# Side-chain swaps in an antibody Fv against SilR

The target was the probable transcriptional regulatory protein SilR, from Pseudomonadota.

Target sequence: MKTLTSGEIAKYCDVNLRTVIRWIDSGRLKGYKLPGGGNNRVKEEDFLAFLQDNELPIPADFQSKETRVLIVDDELQVAKAISRVTTRAGFKSVIATDPFMAGALLTSFKPQLMTLDLSMPGVNGYDIVKFARHDYDDKSLKILIISALGEEQRQQALDLGADMSLPKPFSNKELLNTIESLLVK

Starting Fv, numbered sequentially along each chain: VH: EVQLVQSGAEVKKPGDSLKISCKGSGYNFINHWIGWVRQKPGKGLEWMGIINPYKGSTRYSPSSLGQVSISVDKSISTAYLQWSSLKASDTAMYYCARLPNPGFLGPLDVGFGYWGQGTLVTVSS VL: QSVLTQPPSVSAAPGQKVTISCSGSNSNIGKYDVSWYQQLPETAPKLLIYENDLRASGIPDRFSGSKSGTSATLGITGLQTGDEADYYCGTWEGSKSVAVFGTGTKVTVL

Structure prediction before any mutation:
């Protein structure tokens, strides 16, 4: 298991070593001591979670090569079906069944791809596309519309800034091919 | 060495717009929050607001909310304080300051360890 | 709105000790660490004390800080004419997550 010293963390975060020790002692950063040693150790996964939870930049040494996919659909069975395809393809996926959860996960999960259903109850899917393009600060995010709505409605989402659309129903092969074509660029 | 260098003094009239700057150097700019503090003539220090340069998220004091805008341009390591319409009561010295620790508000660390030199803004008719 | 209350002024002869109180509440000093700032005439504030009792780099040990309950104290021993300045405490405010400064104390060296 890969671990970091307090000194390494201090360097990555550009803070005093004493600050990192205080984070560990307060329990804000999960750490432990090696037997017979005085130095704290922090598991890499705990450090990365700490950075994410505190809105701190992820150092280049730890930037994931795994592509992250946010799946937004209020129909949990559909979202799970999409998640099975993305997971089998080696992507890291999370599901949001409502727009508040989707907004939170955009900021905390930092996906490269979001799949978005336009026809969620009580929600204007076009507003989610506009939010992602105007208010969210990562313009490289790929947005795939997955909807049972007609071609005109899907085209409207593309006009607002979505990258591609896929009509429901779809096959697993269609879904995977579409996702891969979006992420090659 | 950590430095915060502010733009020069300003003489303005009521109703004018203004944008003053605070350029950070000697550290990783996006790892640390930048705050703005004002000091009206003969008065104490008053916190105005703070920004996370990595995320762009801001928090304002009640007296500053809706009165000023805090922003960053992280490509040039610079924070800004901006008014759309100055008032005579905006006459003050304005300081930027960096938190000693990244990204935390609250119980972890609250000190402003590095301060800019100040920007005097005078608003008179 | 919460306010950190400091005495408006304190004075003492050179070599003496002064203390500066900073009174707050459970939503600020009782919850968060306290810092202290020195502002010499015509200059930007300078951090003296952070995390209640830790001296900033280059600050001599005749400056000390402490916190008890909802109050904090800055102590200056061996008072020198160069210590004549305004002193501010600072911390964060609870549910609003905003910074707050004390009302300020002018130290005069007699």
């Amino acid at each position: 298991m890969k671990t970091l010293t307090s000194g390494e963390i201090a360097k990555y975060c550009d803070v005093n070593l004493r600050t990192v020790i205080r984070w560990i002692d307060s329990g804000r950063l999960k750490g432990y001591k090696l037997p017979g040693g005085g130095n704290n150790r922090v598991k890499e996964e705990d450090f990365l979670a700490f950075l994410q939870d505190n809105e701190l930049p992820i150092p280049a040494d730890f930037q994931s090569k795994e592509t992250r996919v946010l799946i937004v659909d209020d129909e949990l069975q559909v979202a799970k079906a999409i998640s099975r395809v993305t997971t089998r393809a080696g992507f890291k996926s999370v599901i949001a069944t409502d727009p508040f959860m989707a907004g939170a996960l955009l900021t905390s999960f930092k996906p490269q791809l979001m799949t978005l259903d336009l026809s969620m109850p009580g929600v204007n899917g076009y507003d989610i596309v506009k939010f992602a393009r105007h208010d969210y600060d990562d313009k490289s995010l790929k947005i795939l519309i997955i909807s049972a709505l007609g071609e005109e409605q899907r085209q409207q989402a593309l006009d607002l800034g979505a990258d591609m659309s896929l009509p429901k129903p779809f096959s697993n092969k269609e879904l995977l091919n579409t996702i891969e074509s979006l992420l090659v660029k | 060495e950590v430095q915060l260098v502010q733009s020069g003094a300003e003489v303005k009239k009521p109703g004018d717009s203004l944008k003053i700057s605070c350029k950070g150097s000697g550290y990783n700019f996006i790892n640390h929050w930048i705050g703005w503090v004002r000091q009206k003539p003969g008065k104490g220090l008053e916190w105005m607001g703070i920004i996370n340069p990595y995320k762009g998220s801001t928090r304002y004091s009640p007296s500053s909310l809706g009165q000023v805008s805090i922003s960053v341009d992280k490509s040039i390591s610079t924070a800004y304080l901006q008014w759309s319409s100055l008032k005579a009561s905006d006459t003050a010295m304005y300081y930027c300051a960096r938190l000693p620790n990244p990204g935390f508000l609250g119980p972890l660390d609250v000190g402003f360890g590095y301060w800019g030199q100040g920007t005097l803004v005078t608003v008179s008719s | 709105q919460s306010v950190l209350t400091q005495p408006p002024s304190v004075s003492a002869a050179p070599g003496q000790k002064v203390t500066i109180s900073c009174s707050g509440s459970n939503s600020n000093i009782g919850k968060y660490d306290v810092s202290w700032y020195q502002q010499l005439p015509e200059t930007a504030p300078k951090l003296l004390i952070y995390e209640n009792d830790l001296r900033a780099s280059g600050i001599p040990d005749r400056f000390s800080g402490s916190k008890s309950g909802t109050s904090a104290t800055l102590g200056i021993t061996g008072l020198q004419t160069g210590d004549e300045a305004d002193y501010y405490c600072g911390t964060w405010e609870g549910s609003k997550s905003v910074a707050v400064f004390g009302t300020g104390t002018k130290v005069t060296v007699l």

Every structure and outcome here came from computation, with nothing measured in an assay.

## The heavy-chain loops and CDR-L3

Heavy G106D, in CDR-H3, was flagged as a likely no-op for predicted affinity. It replaced a flexible glycine with a short acid. Neither the starting design nor the mutant could be placed reliably on the target, so there were no contacts to compare. The start remained the running best.

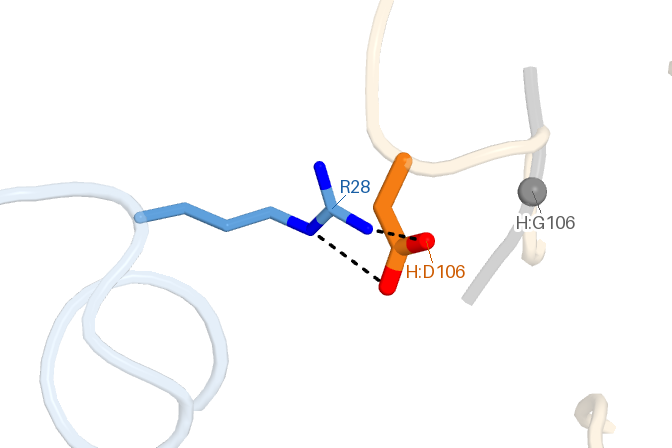
Heavy G106D near target R28, with the old binder laid onto the new pose; close-ups show the old side chain in gray, the new one in orange and target residues in blue. Throughout, dashed lines are the polar contacts of just the one model drawn; the text counts only contacts that most of the models share.

Heavy Y54S in CDR-H2 was evaluated with heavy P102A and G103R in CDR-H3, and the predicted effect on binding was unfavorable. The swaps removed an aromatic ring, loosened a proline and put a long cation in place of a glycine. With the pose still uncertain, the loss could not be traced to any contact or single swap, and all were dropped.

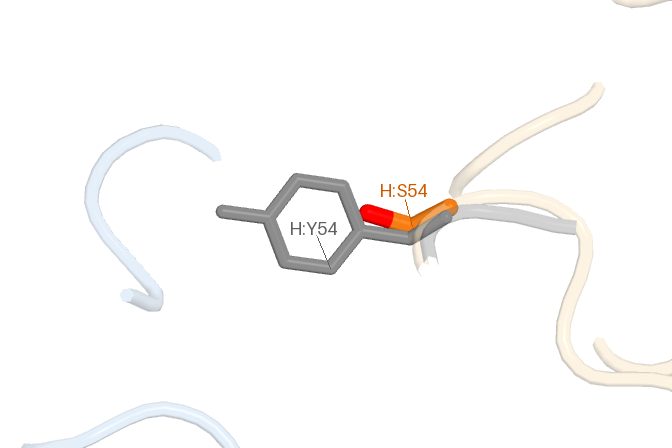
Heavy Y54S, with the old binder laid onto the new pose and no target residue close enough to draw.

For heavy H32R, in CDR-H1, the predicted change in binding was essentially none. Arginine reaches further than histidine and offers more hydrogen-bond donors, but the Fv still had no dependable placement. The start stayed.

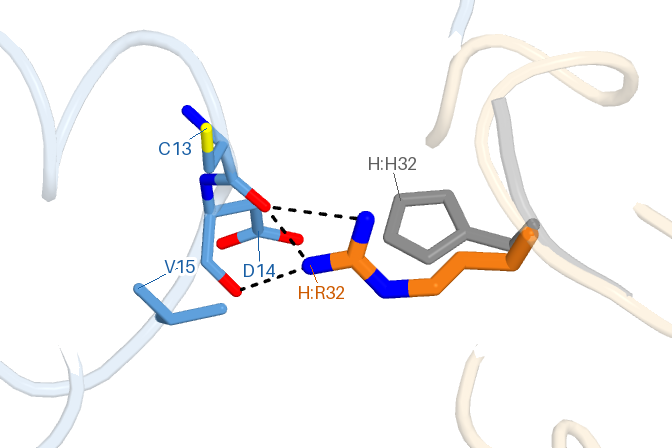
Heavy H32R beside target C13, D14 and V15, with the old binder laid onto the new pose.

Heavy Y27R, S57Y and P102M, spread across the three heavy CDRs, drew a flag for a predicted affinity loss. They changed charge, bulk and backbone rigidity at once, and no trustworthy pose was available to explain the result. The mutant was discarded.

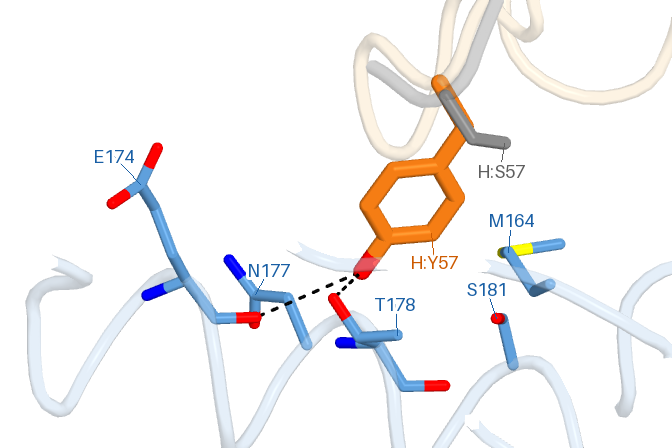
Heavy S57Y with target M164, E174, N177, T178 and S181, the old binder laid onto the new pose.

Light G94S, in CDR-L3, was assessed next, and the prediction for binding was favorable. The Fv now settled into a readable pose, yet light S94 made no consistent contact with the target, so the contacts did not explain the gain. Serine allows fewer backbone conformations than glycine and may have steadied the loop. This mutant became the running best.

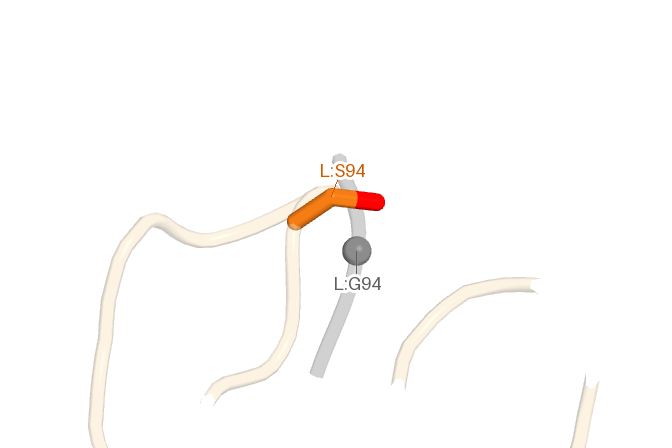
Light G94S, with no target residue near enough to be drawn.

## Around target D14, R28 and E55

With heavy H32R, heavy L105I and light E93D together, predicted binding decreased. In the running best, heavy H32 lay against target D14 and hydrogen-bonded to both its side chain and its backbone. The arginine formed a salt bridge with D14 and hydrogen bonds to the backbone of target C13 and D14. Heavy I105 grazed target R28, where the leucine had had no regular partner, and light position 93 stayed out of contact.

Elsewhere, heavy N101 and P102 met target V15 and C13 respectively, and light E51 gained a hydrogen bond to target T19. Against that, heavy N28 lost its backbone hydrogen bond to D14, and heavy N31 came away from target D14 and P57. A new salt bridge was evidently no guarantee of a better design. No single swap could be blamed, and the set was dropped.

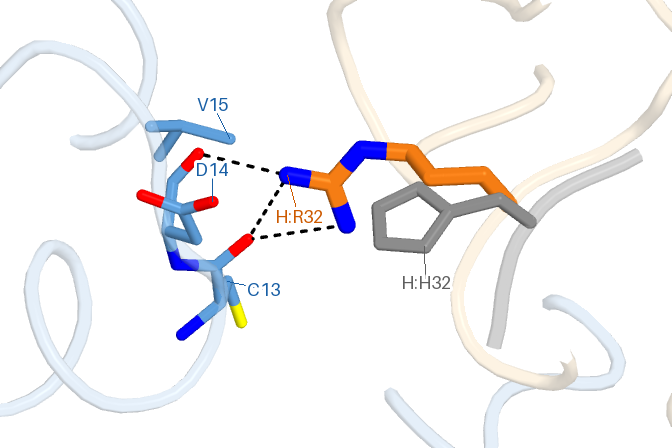
Heavy H32R next to target C13, D14 and V15, with the old binder laid onto the new pose.

Heavy H32R, P100I and G106D were flagged for a large predicted affinity gain. The pose shifted, and heavy R32 traded the histidine's contacts with D14 for hydrogen bonds to the backbone of target C13 and D14, this time without a salt bridge. That chemistry is plausible where a helix gives way to a loop, since exposed carbonyls there can accept hydrogen bonds from arginine. In CDR-H3, where neither old residue had held a contact, heavy I100 brushed D14 and heavy D106 made a backbone hydrogen bond to target R28.

The same heavy N28 and N31 contacts disappeared as in the previous mutant, while heavy N101 settled against target V15, heavy P102 against W23 and heavy L105 against E55. My inference is that the swaps together reseated CDR-H3. H32R and G106D had each done little in the starting design and P100I was never tested alone, so the credit belongs to the combination. It became the running best, retaining light G94S.

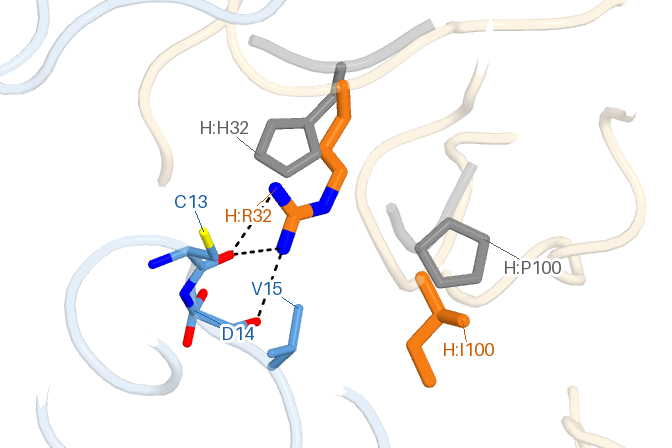
Heavy H32R and P100I with target C13, D14 and V15, the old binder laid onto the new pose.

Light E93D was then evaluated by itself, and the predicted call was neutral. The swap shortened a CDR-L3 side chain while preserving its charge, and neither acid engaged the target consistently. The running best kept its glutamate.

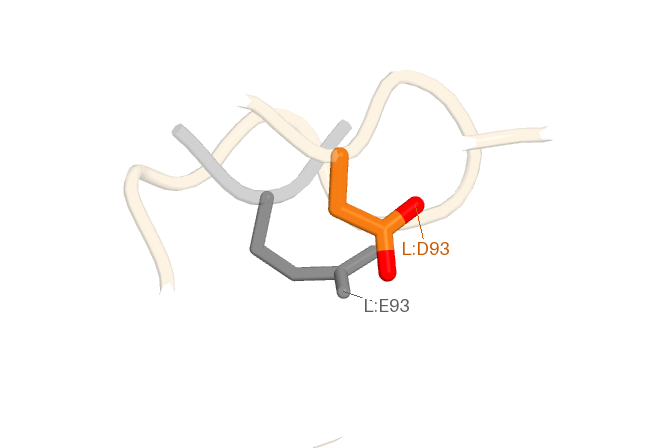
Light E93D, with no target residue within drawing range.

For heavy G26Y, L105M and D106N, the computed change in binding was negligible. Position 26, in CDR-H1, stayed clear of the target with either residue. The contact of heavy L105 with target E55 faded to a graze with methionine, and the backbone hydrogen bond from heavy D106 to target R28 gave way to a faint touch with asparagine. This suggested that neither contact, nor the charge at heavy 106, was essential. None of the swaps was kept.

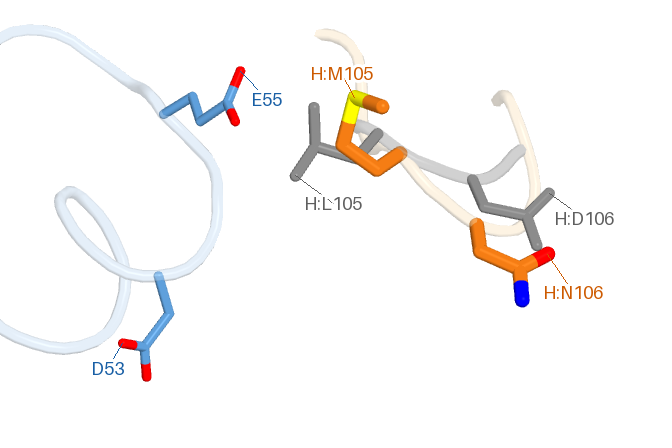
Heavy L105M and D106N beside target D53 and E55.

Heavy R32S raised a flag for a large predicted loss of affinity. The arginine had hydrogen-bonded to the backbone of target C13 and D14, and with serine the whole pose became unreliable. Serine is probably too short to span that gap, whereas histidine had at least reached D14. This single swap showed that the running best depended on the position, although arginine alone had not been enough to dock the starting design. Heavy R32 stayed.

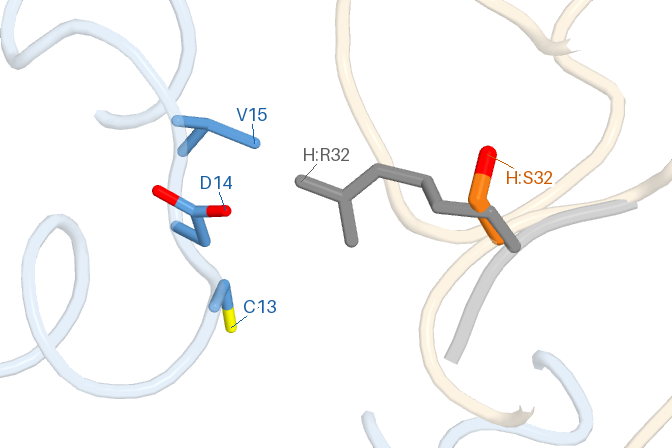
Heavy R32S with target C13, D14 and V15.

## The target surface from V15 to R22

Heavy N101K, in CDR-H3, was evaluated for binding and came out neutral in the prediction. The asparagine had rested against target V15; the longer lysine did so too and also reached T19, while light L54 lost its contact with target R18. There seemed to be room for a flexible side chain here, but the added charge found no partner. The running best was unchanged.

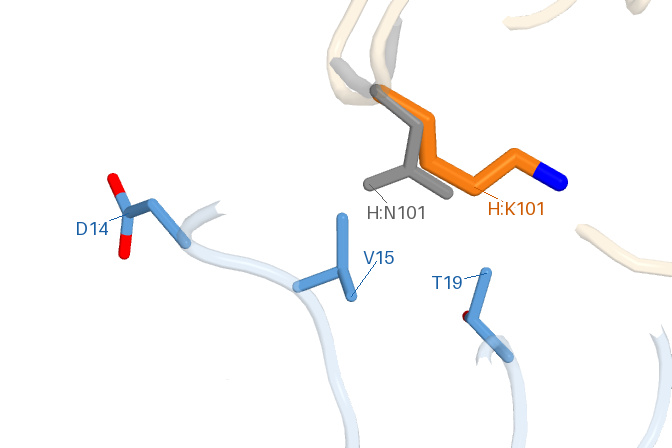
Heavy N101K near target D14, V15 and T19.

Light E51I, in CDR-L2, left predicted binding about where it was. The glutamate had made salt bridges with target R18 and R22, a backbone hydrogen bond to R18 and a hydrogen bond to T19, while lying against T19 and R22. Isoleucine kept only the nonpolar contact with T19 and R22.

An acid looks ideal for this arginine-bearing helix, but exposed salt bridges often contribute little once the cost of shedding water is paid. There may also have been compensation: heavy N101 moved from V15 to touch and hydrogen-bond with T19, and heavy D106 gained a salt bridge with target R28. The swap was not adopted.

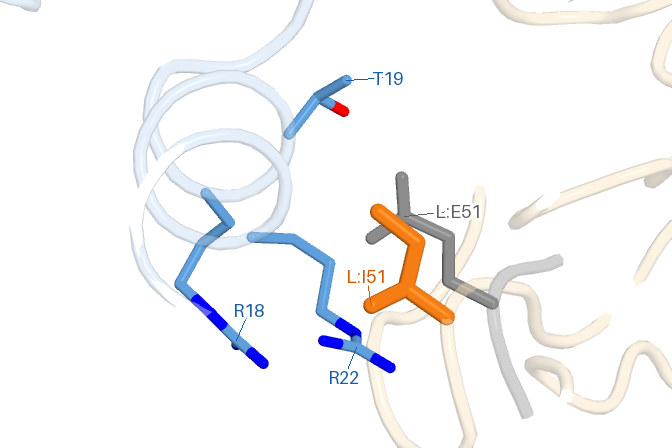
Light E51I facing target R18, T19 and R22.

## CDR-H1 and the target stretch from N54 to P57

Heavy Y27N, in CDR-H1, was flagged as probably making no difference to predicted affinity. Neither the ring nor the small amide had a lasting target contact. The heavy N101 contact with target V15 and the light L54 contact with target R18 both lapsed at no evident cost, and the running best stood.

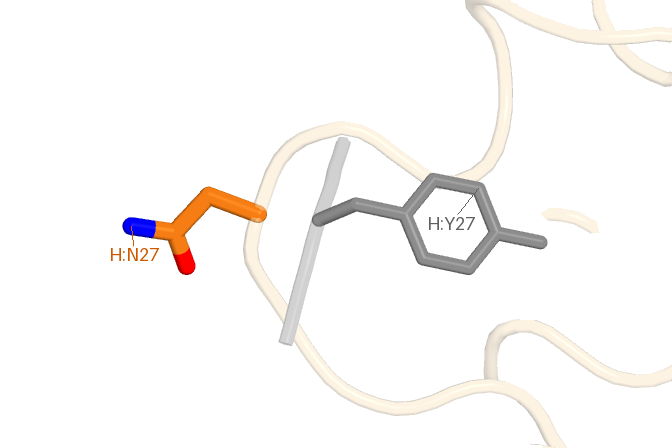
Heavy Y27N, with the old binder laid onto the new pose and no target residue close enough to show.

Heavy K55R, in CDR-H2, was assessed and received a neutral prediction for binding. Both long, basic side chains lay against target E55 without forming a salt bridge, so the guanidinium apparently added nothing useful. Light L54 again slipped off target R18. The lysine was retained.

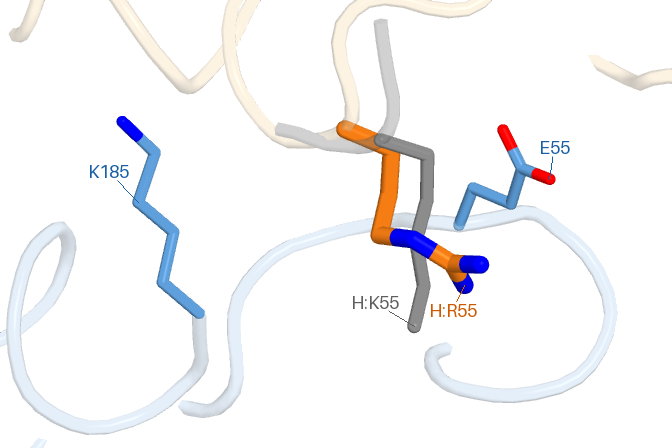
Heavy K55R with target E55 and K185.

With heavy Y54G, S57R and N101W, predicted binding fell sharply. In the running best, the heavy Y54 ring covered target E55, L56 and P57, heavy S57 hydrogen-bonded to E55, and heavy N101 touched V15. The mutant could no longer be docked with confidence.

Glycine removed a broad contact surface, arginine replaced a compact hydrogen-bonding group, and tryptophan may have been too bulky where lysine had fitted. Any of these could have done the damage, and the swaps were not separated. All were rejected.

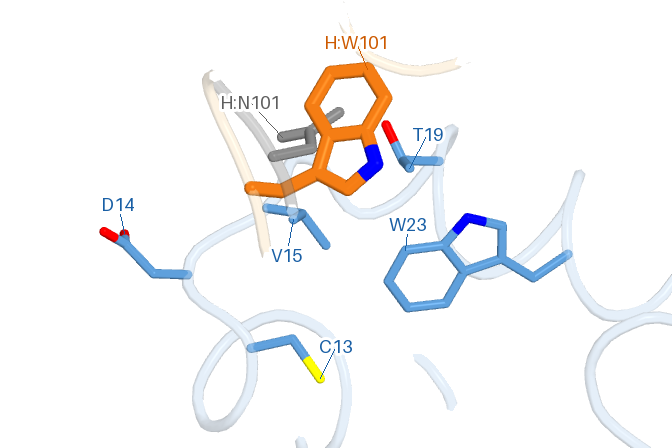
Heavy N101W among target C13, D14, V15, T19 and W23.

Heavy Y27M was flagged as another probable no-op for computed affinity. Methionine, like tyrosine, had no regular target partner, and the same heavy N101 and light L54 contacts dropped out as with asparagine. Position 27 appeared tolerant in this pose, and the tyrosine stayed.

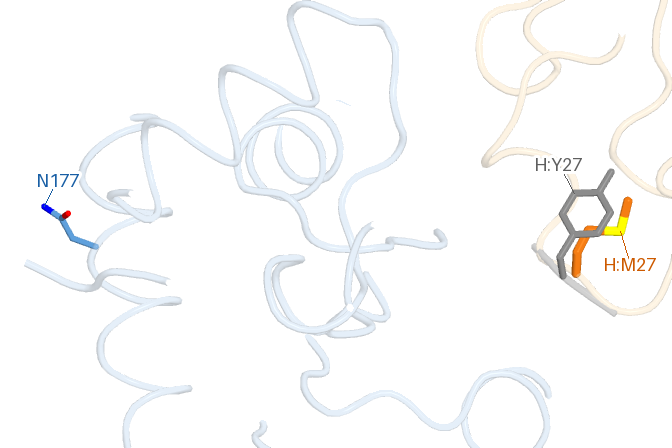
Heavy Y27M near target N177, with no other target residue drawn.

Heavy G103D, in CDR-H3, was evaluated alone, and the predicted effect on binding was strongly unfavorable. The glycine had only skimmed target N54 and L56, yet with aspartate no reliable pose remained. It sat between heavy P102 and F104, both in contact with target W23, so the loop may have needed glycine's backbone freedom or lacked space for a charged side chain. The earlier mutant containing G103R had also fared worse, though with other swaps alongside. The glycine was kept.

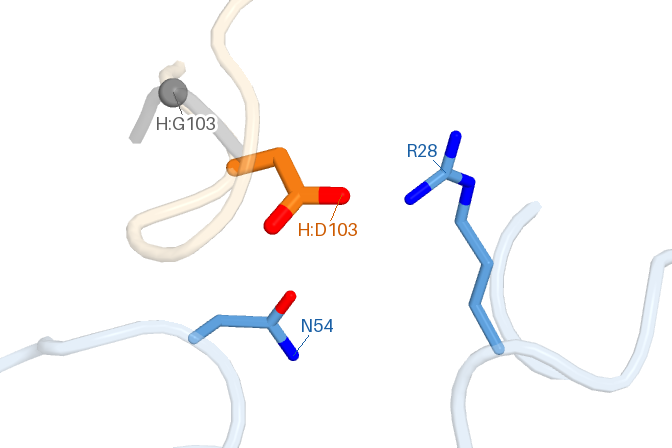
Heavy G103D with target R28 and N54, the mutant laid onto the earlier design's pose.

## The complex as a whole

The overall best carried light G94S with heavy H32R, P100I and G106D. Its predicted binding was far better than that of the start, with moderate confidence in the modelled interface.

Final Fv: VH: EVQLVQSGAEVKKPGDSLKISCKGSGYNFINRWIGWVRQKPGKGLEWMGIINPYKGSTRYSPSSLGQVSISVDKSISTAYLQWSSLKASDTAMYYCARLINPGFLDPLDVGFGYWGQGTLVTVSS VL: QSVLTQPPSVSAAPGQKVTISCSGSNSNIGKYDVSWYQQLPETAPKLLIYENDLRASGIPDRFSGSKSGTSATLGITGLQTGDEADYYCGTWESSKSVAVFGTGTKVTVL

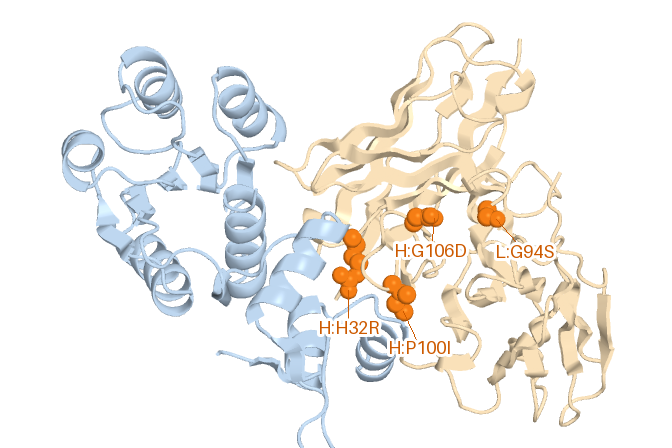
The whole final complex, with the target in pale blue, the binder in pale orange and the side chains that differ from the start as orange spheres.

The predictions favored a long hydrogen-bond donor at heavy 32, with arginine reaching the backbone of target C13 and D14, and glycine at heavy 103. These had the clearest support from single swaps. They also favored serine at light 94, seemingly for an indirect reason, and heavy I100 and D106 as part of a combination.

The modelled nonpolar contacts came largely from heavy P102 against target V15, W23 and L56, and heavy F104 against W23, R28, F50 and N54. Heavy Y54 covered the target's E55–P57 loop, with heavy I30 also touching P57, while heavy N52 and S57 hydrogen-bonded to the backbone and side chain of E55 respectively. Rings and small polar groups appeared to suit these spots, though none was tested in isolation. On the light chain, D33, E51 and D53 met target R18 and R22 with negative charge, although the acid at light 51 was replaceable.

The predictions were largely indifferent to the swaps tried in this pose at heavy 26, 27 and 55 and light 93, and to lysine at heavy 101. They argued against shrinking heavy 32 to serine, putting aspartate at heavy 103, or removing the heavy Y54 ring while adding bulk at heavy 57 and 101.